Mutations in an antibody Fv designed against a putative restriction endonuclease domain-containing protein

Target: MTVPDADRPHSRLGGSEDSFPGRLTEIVEGRVMTNPVQPFHGRTIQRLWSDLEGQLPSGWAVVSDVAFPFDDDNEFCPDLAVIPAEAEDENRSAYPADLIELVVEVVSPSSVRRDYEVKPSWYASRGIANYLVVDPLKGHCVTMWNPGPDGYRGRDVLPYGADLTIDSPLGKLRLDTARLPVDPKARHRS

Starting Fv (heavy chain H: and light chain L:, each numbered sequentially; target residues take no prefix): VH: EVQLVESGGGLVQPGGSLRLSCAASGFSIFIYDIHWVRQAPGKGLEWVASIDLLLGKTSYADSVKGRFTISADTSKNTAYLQMNSLRAEDTAVYYCARNLLQTSRSRSSDYGGGFDYWGQGTLVTVSS VL: DIQMTQSPSSLSASVGDRVTITCRASQSIDNYLAWYQQKPGKAPKLLIYSASNLQSGVPSRFSGSRSGTDFTLTISSLQPEDFATYYCQQEYRYPLTFGQGTKVEIK

Predicted starting complex, target first:
Amino acid sequence: MTVPDADRPHSRLGGSEDSFPGRLTEIVEGRVMTNPVQPFHGRTIQRLWSDLEGQLPSGWAVVSDVAFPFDDDNEFCPDLAVIPAEAEDENRSAYPADLIELVVEVVSPSSVRRDYEVKPSWYASRGIANYLVVDPLKGHCVTMWNPGPDGYRGRDVLPYGADLTIDSPLGKLRLDTARLPVDPKARHRS
Amino acid sequence: EVQLVESGGGLVQPGGSLRLSCAASGFSIFIYDIHWVRQAPGKGLEWVASIDLLLGKTSYADSVKGRFTISADTSKNTAYLQMNSLRAEDTAVYYCARNLLQTSRSRSSDYGGGFDYWGQGTLVTVSS
Amino acid sequence: DIQMTQSPSSLSASVGDRVTITCRASQSIDNYLAWYQQKPGKAPKLLIYSASNLQSGVPSRFSGSRSGTDFTLTISSLQPEDFATYYCQQEYRYPLTFGQGTKVEIK
Repeated sequence: MTVPDADRPHSRLGGSEDSFPGRLTEIVEGRVMTNPVQPFHGRTIQRLWSDLEGQLPSGWAVVSDVAFPFDDDNEFCPDLAVIPAEAEDENRSAYPADLIELVVEVVSPSSVRRDYEVKPSWYASRGIANYLVVDPLKGHCVTMWNPGPDGYRGRDVLPYGADLTIDSPLGKLRLDTARLPVDPKARHRS
Repeated sequence: EVQLVESGGGLVQPGGSLRLSCAASGFSIFIYDIHWVRQAPGKGLEWVASIDLLLGKTSYADSVKGRFTISADTSKNTAYLQMNSLRAEDTAVYYCARNLLQTSRSRSSDYGGGFDYWGQGTLVTVSS
Repeated sequence: DIQMTQSPSSLSASVGDRVTITCRASQSIDNYLAWYQQKPGKAPKLLIYSASNLQSGVPSRFSGSRSGTDFTLTISSLQPEDFATYYCQQEYRYPLTFGQGTKVEIK
């Protein structure tokens, strides 16, 4: 047996990629997870993608729906990730998480625990410098930096409309959150 | 001004219960971690429990696991320590403190650390 | 669990002396170490975070250093207000742990 799957450690998500569009799956704590989403989730991703692409230096790319394995029980597909353009040009279905300079998750009702409780320590464990959680359910962002052994040591919580600036090795990345959609049922200002 | 004020200490019999409160002002307990640290008379400091409301995590020392529960109410900006099945060795001054989080990127090379603000403590005496 | 072994347990010193307190971690904790000062009847006060960074408002006579798993708090010229008990604390991972303390007394 000399022909391993060259794209990632195992192929569990490969079968899930044949599913309907917009039904991303991940492996989280050994379980295959789906992420049913609402229209504001997609709109939020589209606007953040546009803002990021306009600011990145040459040699860097924004990807979405790409798998990043951590171990056999954890393989994530973040909503957005900033990786080297050379890596993107290889057109692979999976990449080492060590390549990510900024990872972004947009919260949906089914992803709250994963995005807030589980993923920070996994992203930090690979030295990913910046993790951004964008939460249409609450109308706020959480930016995390300075990865450590139990997660990130730096964080800030910003309501939509506040100045969201991410200091990165790629430069200052400014994201406009003022026009991002917020769930009508949310209490994001108390 | 950042301030933490503990309350709820007192005298209790072994097997009894108490709830301590830590009222915070000048910062949000949703953003900063809250820790309980105790000090038995004439002894050193012992970490007891921590809560991170933003990321939904709690942690406990082995000596209190299953007996103590840390919680918080963001609307009151107050953390709590529910202490059940109290024992004589739980006799201590109980402090609440916050974790120094790196909220400014101007210190990006520093790892956050240390409890930068402490309350004045509340005494719990467990005696028959 | 990460044990923090602090030495000495007590020392006597005069105003103006250089004082050194050592704290050893039972395993690597990177620079996730803090130093506290505590006076009788008072809450601890943060002096040093991240092994060597001086907390705001703390006099420059206090300094911290690291060599591997050994950490040192130094008071370059002891002042009357520095007679207190000093604790180290790791926050590399839970459970968080303190050293047993060093009492600095007037000679």

All structures and outcomes described here came from computational prediction, and none was measured in an assay.

The first design changed H:Gly112 to Glu in CDR-H3, where the glycine had only grazed Arg153. This Fv was predicted to bind more weakly than the starting design, which served as the template. No reliable complex was obtained, so the cause was uncertain, but the loop may have depended on the small size or backbone freedom of glycine.

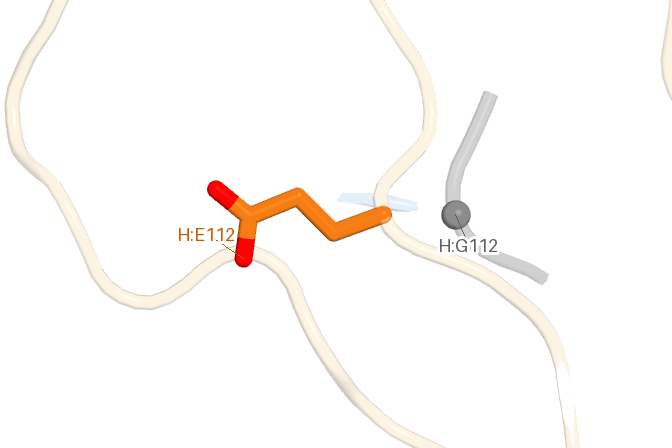
H:Gly112 to Glu, with no target residue near enough to draw; close-ups show the old side chain in gray, the new in orange and target residues in blue. The close-ups each come from a single predicted structure, whose polar contacts are dashed; some don't hold up in repeat predictions, and the text doesn't count them.

The next mutation was H:Leu54 to Ile in CDR-H2. The leucine had rested against Val142, Arg155 and Val157, all on strands of the target. Predicted binding dropped sharply, and the Fv could not be placed with confidence. Isoleucine is as large and hydrophobic as leucine but branches nearer the backbone, which suggested that shape mattered here.

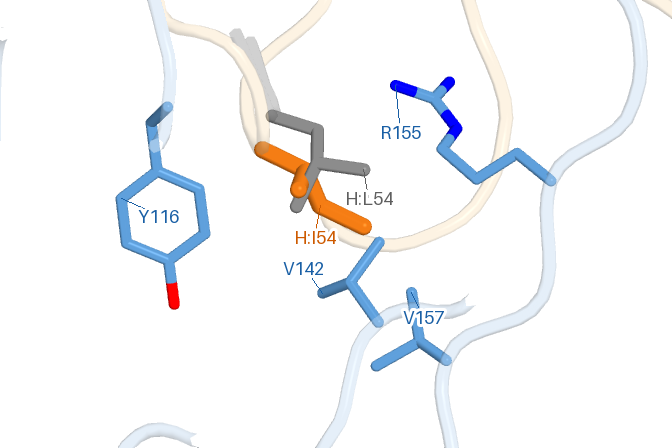
H:Leu54 to Ile, with Tyr116, Val142, Arg155 and Val157.

The same leucine, lying across Val142, Arg155 and Val157, was then replaced by a flexible, unbranched residue in H:Leu54 to Met. The computed verdict was greatly reduced binding. The position of the Fv was again uncertain. Methionine may have lacked the forked tip needed to cover this patch.

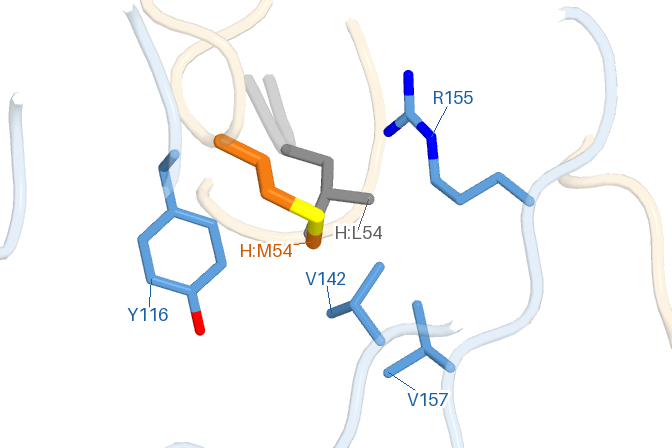
H:Leu54 to Met, beside Tyr116, Val142, Arg155 and Val157.

In CDR-H3, H:Gln102 to Glu altered a residue that had hydrogen-bonded to Asn146, contacted Gly154 and paired its backbone with that of Arg155. In summary, the prediction was a major setback. No dependable binding arrangement emerged. Glutamate keeps the shape of glutamine but exchanges a hydrogen-bond donor for a negative charge, which this template may have been unable to absorb.

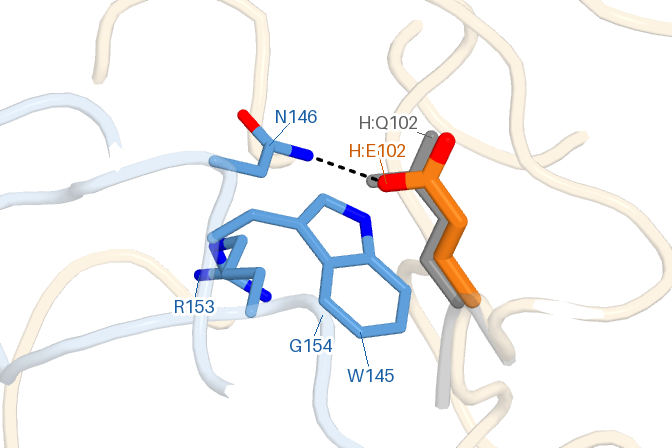
H:Gln102 to Glu, with Trp145, Asn146, Arg153 and Gly154.

H:Gln102 to Val put a short, nonpolar side chain at the same junction with Asn146, Gly154 and Arg155. On evaluation, this Fv was expected to bind far more weakly than the template. Its contacts could not be reliably assigned, although valine would have been unable to make a side-chain hydrogen bond to Asn146.

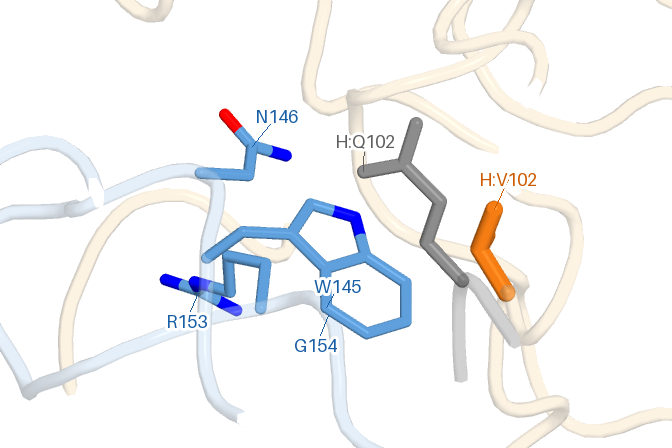
H:Gln102 to Val, among Trp145, Asn146, Arg153 and Gly154.

Further along CDR-H3, H:Arg105 to Thr shortened a residue that had lain against Trp145 and hydrogen-bonded to Asn130 and Thr143. Modelled binding fell steeply, and no trustworthy complex was found. Threonine was probably too short to span the tryptophan and reach the polar partners.

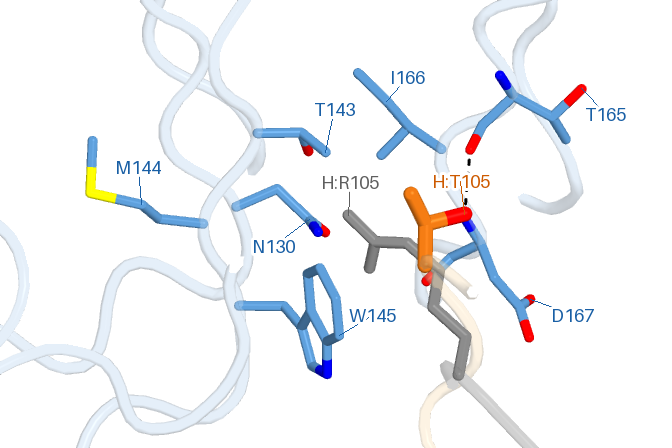
H:Arg105 to Thr, with surrounding residues including Asn130, Thr143 and Trp145.

In the light chain, L:Tyr92 to Lys changed a CDR-L3 residue that had sat against Pro149 in a target loop. The predicted verdict was much reduced binding. The model did not settle on a placement. Aromatic rings stack well on proline, and a flexible, charged lysine was probably a poor substitute for that flat surface.

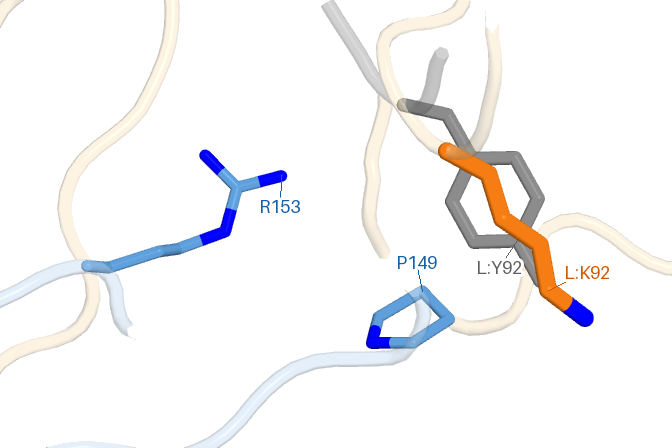
L:Tyr92 to Lys, near Pro149 and Arg153.

H:Arg105 to Trp introduced a large aromatic group where arginine had engaged Asn130, Thr143 and Trp145. The computed result amounted to a severe setback, with no credible bound structure. Together with the threonine result, this suggested that the template relied on a long, flexible side chain with a hydrogen-bonding tip, which bulk alone could not replace.

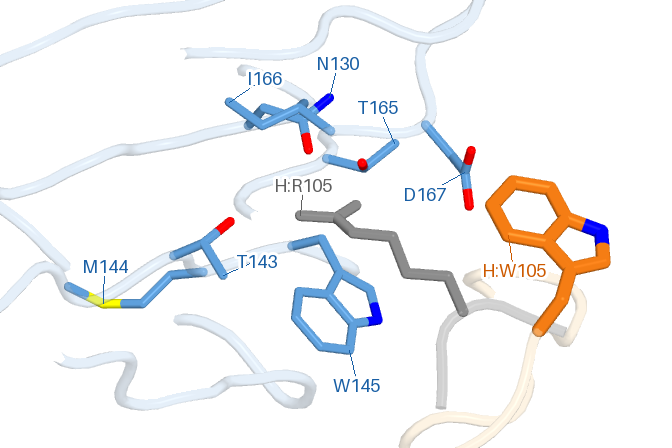
H:Arg105 to Trp, laid onto the earlier design's pose, with residues including Asn130, Thr143 and Trp145.

In CDR-L1, L:Tyr32 to Trp enlarged a ring that had leaned on Arg153. When evaluated, this Fv was predicted to bind more strongly, and it became the template. The tryptophan kept the contact with Arg153 and extended to Pro147 and Gly148. Its broader ring probably suited this loop, where proline and glycine offer a surface unobstructed by long side chains.

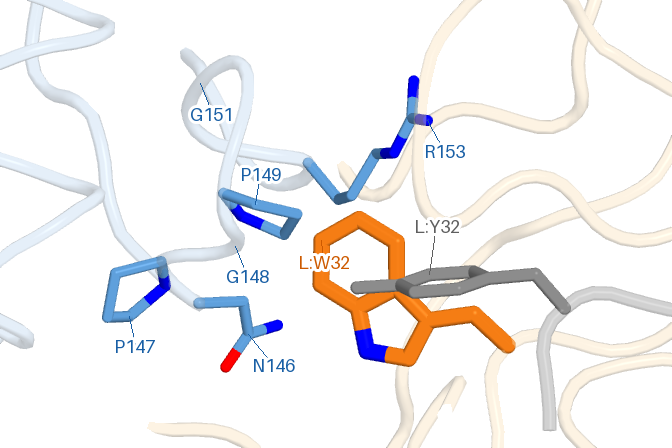
L:Tyr32 to Trp, with Arg153 and loop residues including Pro147 and Gly148.

On the template carrying L:Trp32, H:Ser104 to Val changed a CDR-H3 residue that had only brushed Trp145. Predicted binding dropped substantially. The valine made similarly faint contact with Trp145, while H:Tyr111 lost a contact with Arg153. These small differences did not account for so large an effect.

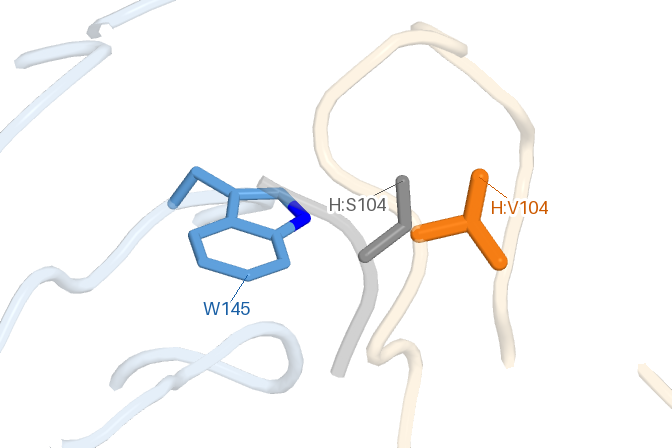
H:Ser104 to Val, next to Trp145.

H:Leu54 to Tyr then placed an aromatic ring where leucine had covered Val142, Arg155 and Val157. The modelled verdict was markedly reduced binding, and the complex was too uncertain to interpret. With isoleucine, methionine and tyrosine all disfavored, the patch appeared to require the particular shape of leucine.

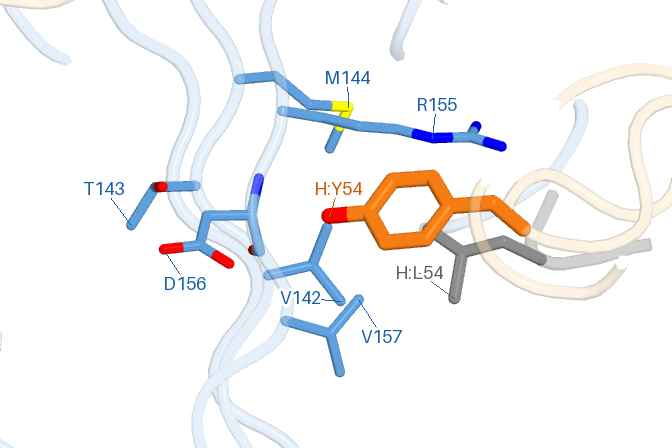
H:Leu54 to Tyr, laid onto the earlier design's pose, with residues including Val142, Arg155 and Val157.

H:Ser108 to Leu altered a CDR-H3 residue in marginal contact with Asn146. In summary, the predicted change was roughly neutral, and the template was retained. The leucine found no consistent partner on the target, so its added hydrophobic surface probably went unused. H:Tyr111 again lost its contact with Arg153, here at no evident cost.

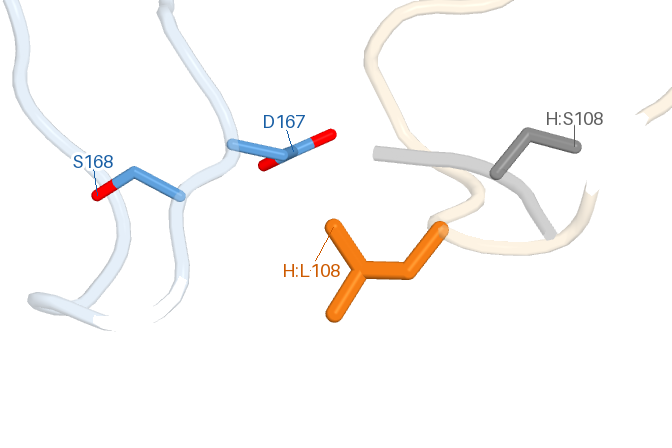
H:Ser108 to Leu, shown with Asp167 and Ser168.

H:Ser104 to Arg gave a long, basic side chain to the position that had just reached Trp145. This Fv was evaluated as a stronger predicted binder than the template, and the mutation was carried forward with L:Trp32. The arginine lay against Asp156 and formed a salt bridge with it, although H:Tyr111 once more lost contact with Arg153. The gain probably came from pairing with an acidic strand residue, which neither serine nor valine had engaged.

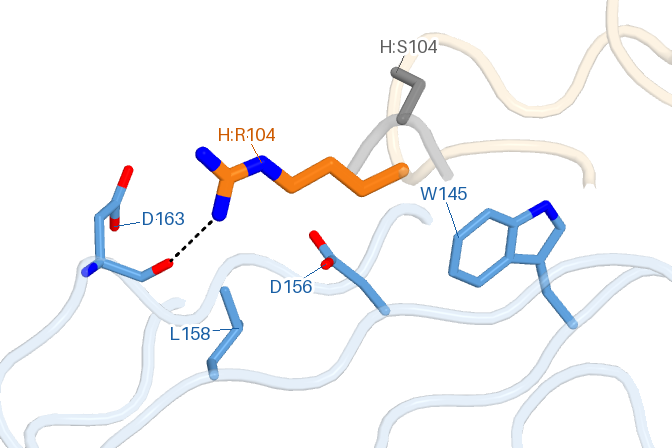
H:Ser104 to Arg, with Trp145, Asp156, Leu158 and Asp163.

In CDR-H2, H:Leu55 to Val trimmed a side chain that, in this template, touched Tyr116 and Pro120 on a helix and Met144 on a strand. Computed binding fell heavily. Of these partners the valine kept only Tyr116. In addition, H:Leu54 lost Val157 and H:Gln102 lost its hydrogen bond to Asn146. The reach of leucine seemed necessary to bridge helix and strand and to keep other contacts seated.

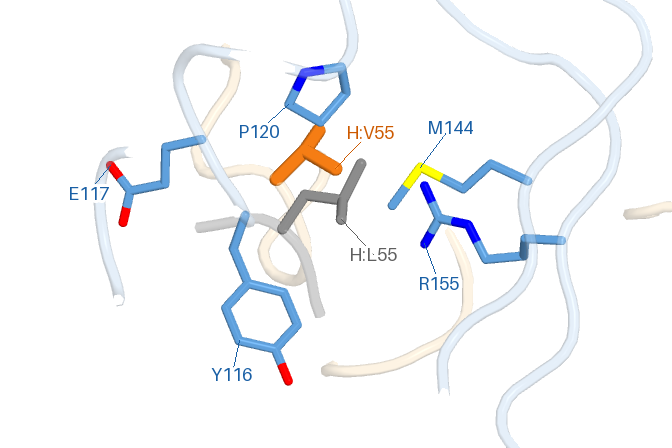
H:Leu55 to Val, with Tyr116, Glu117, Pro120, Met144 and Arg155.

H:Leu101 to Phe replaced a CDR-H3 side chain that had rested on Arg155. The predicted verdict was improved binding, and this design became the template. Phenylalanine kept the same partner, but its neighbors gained contacts: H:Gln102 paired its backbone with that of Arg153, H:Thr103 hydrogen-bonded to Asp156, and H:Arg104 reached Asp167. An aromatic face can interact favorably with arginine, and the ring may also have settled the loop more closely along the target strand.

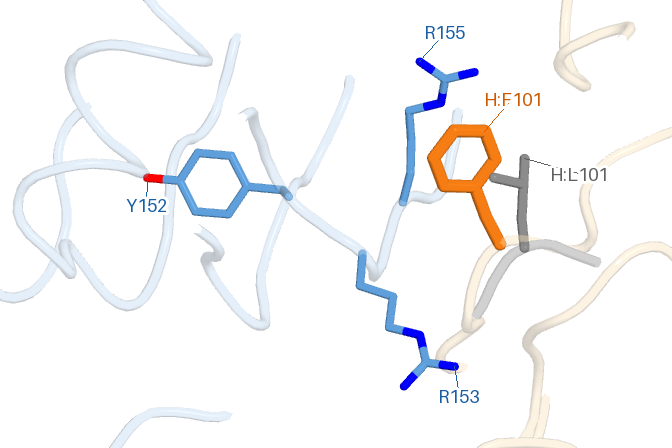
H:Leu101 to Phe, beside Tyr152, Arg153 and Arg155.

H:Gln102 to Glu was tested again on this template, in which the glutamine hydrogen-bonded to Asn146, lay against Arg153 and made backbone hydrogen bonds with Arg153 and Arg155. The computed outcome was an essentially neutral change, and glutamine was kept. Glutamate preserved those interactions and added both packing and a hydrogen bond with Trp145. The contrast with its large penalty in the starting design suggested that a better anchored interface could tolerate the charge, though no single intervening mutation could be credited.

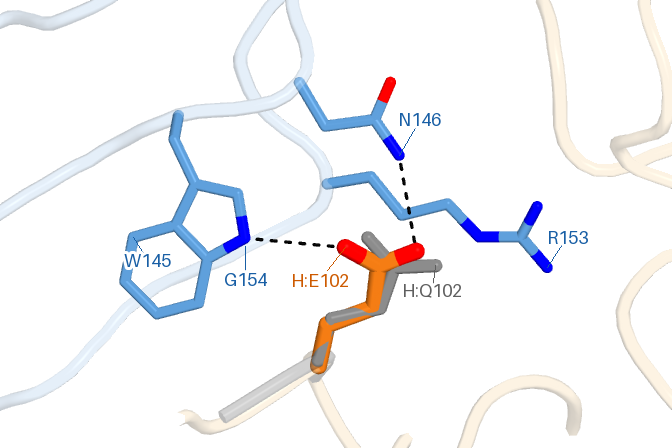
H:Gln102 to Glu in the later template, with Trp145, Asn146, Arg153 and Gly154.

The best design overall combined L:Tyr32 to Trp, H:Ser104 to Arg and H:Leu101 to Phe. It was predicted to bind far more strongly than the starting Fv, and its interface was modelled with confidence.

Final Fv: VH: EVQLVESGGGLVQPGGSLRLSCAASGFSIFIYDIHWVRQAPGKGLEWVASIDLLLGKTSYADSVKGRFTISADTSKNTAYLQMNSLRAEDTAVYYCARNLFQTRRSRSSDYGGGFDYWGQGTLVTVSS VL: DIQMTQSPSSLSASVGDRVTITCRASQSIDNWLAWYQQKPGKAPKLLIYSASNLQSGVPSRFSGSRSGTDFTLTISSLQPEDFATYYCQQEYRYPLTFGQGTKVEIK

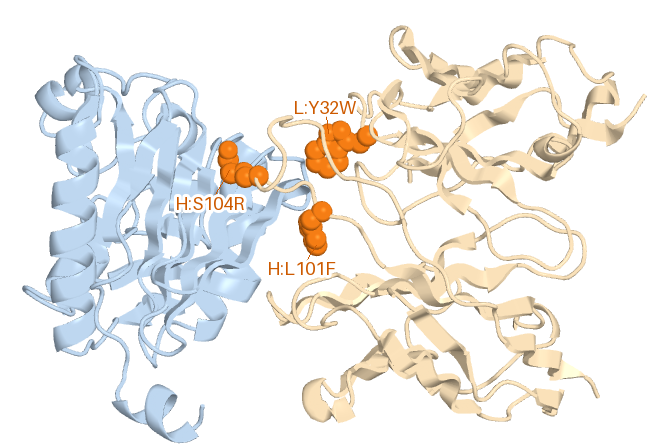
The whole final complex, with the target in pale blue, the Fv in pale orange and the side chains that differ from the start as orange spheres.

Taken together, the predictions favored a binder organized around the target strand from Arg153 to Val157. Arg155 formed salt bridges with H:Asp33 and H:Asp52, while Arg153 formed one with L:Glu91; these acidic residues were never varied. Both arginines also accepted aromatic partners, H:Phe101 on Arg155 and L:Trp32 on Arg153. Position H:102 suited a side chain long and polar enough to hydrogen-bond to Asn146, with glutamine the safer choice across templates.

On one flank, the predictions favored leucine at H:54 over Val142 and Val157, and at H:55 between the helix and Met144. The loop from Asn146 to Pro149 suited flat rings at L:32 and L:92. The region around Trp145 suited a long, basic side chain. In the final model, H:Arg104 had shifted its salt bridge to Asp167 and taken over the contacts with Asn130 and Trp145 first made by H:Arg105, which was not retested in that setting.

The predictions argued against reshaping or shortening the CDR-H2 leucines, placing valine at H:102 or H:104, and introducing lysine at L:92 or glutamate at H:112. They also disfavored replacing H:Arg105 while it carried the contacts around Trp145. Added bulk was favored where it met a complementary surface or charge, and brought no predicted benefit at the peripheral position H:108.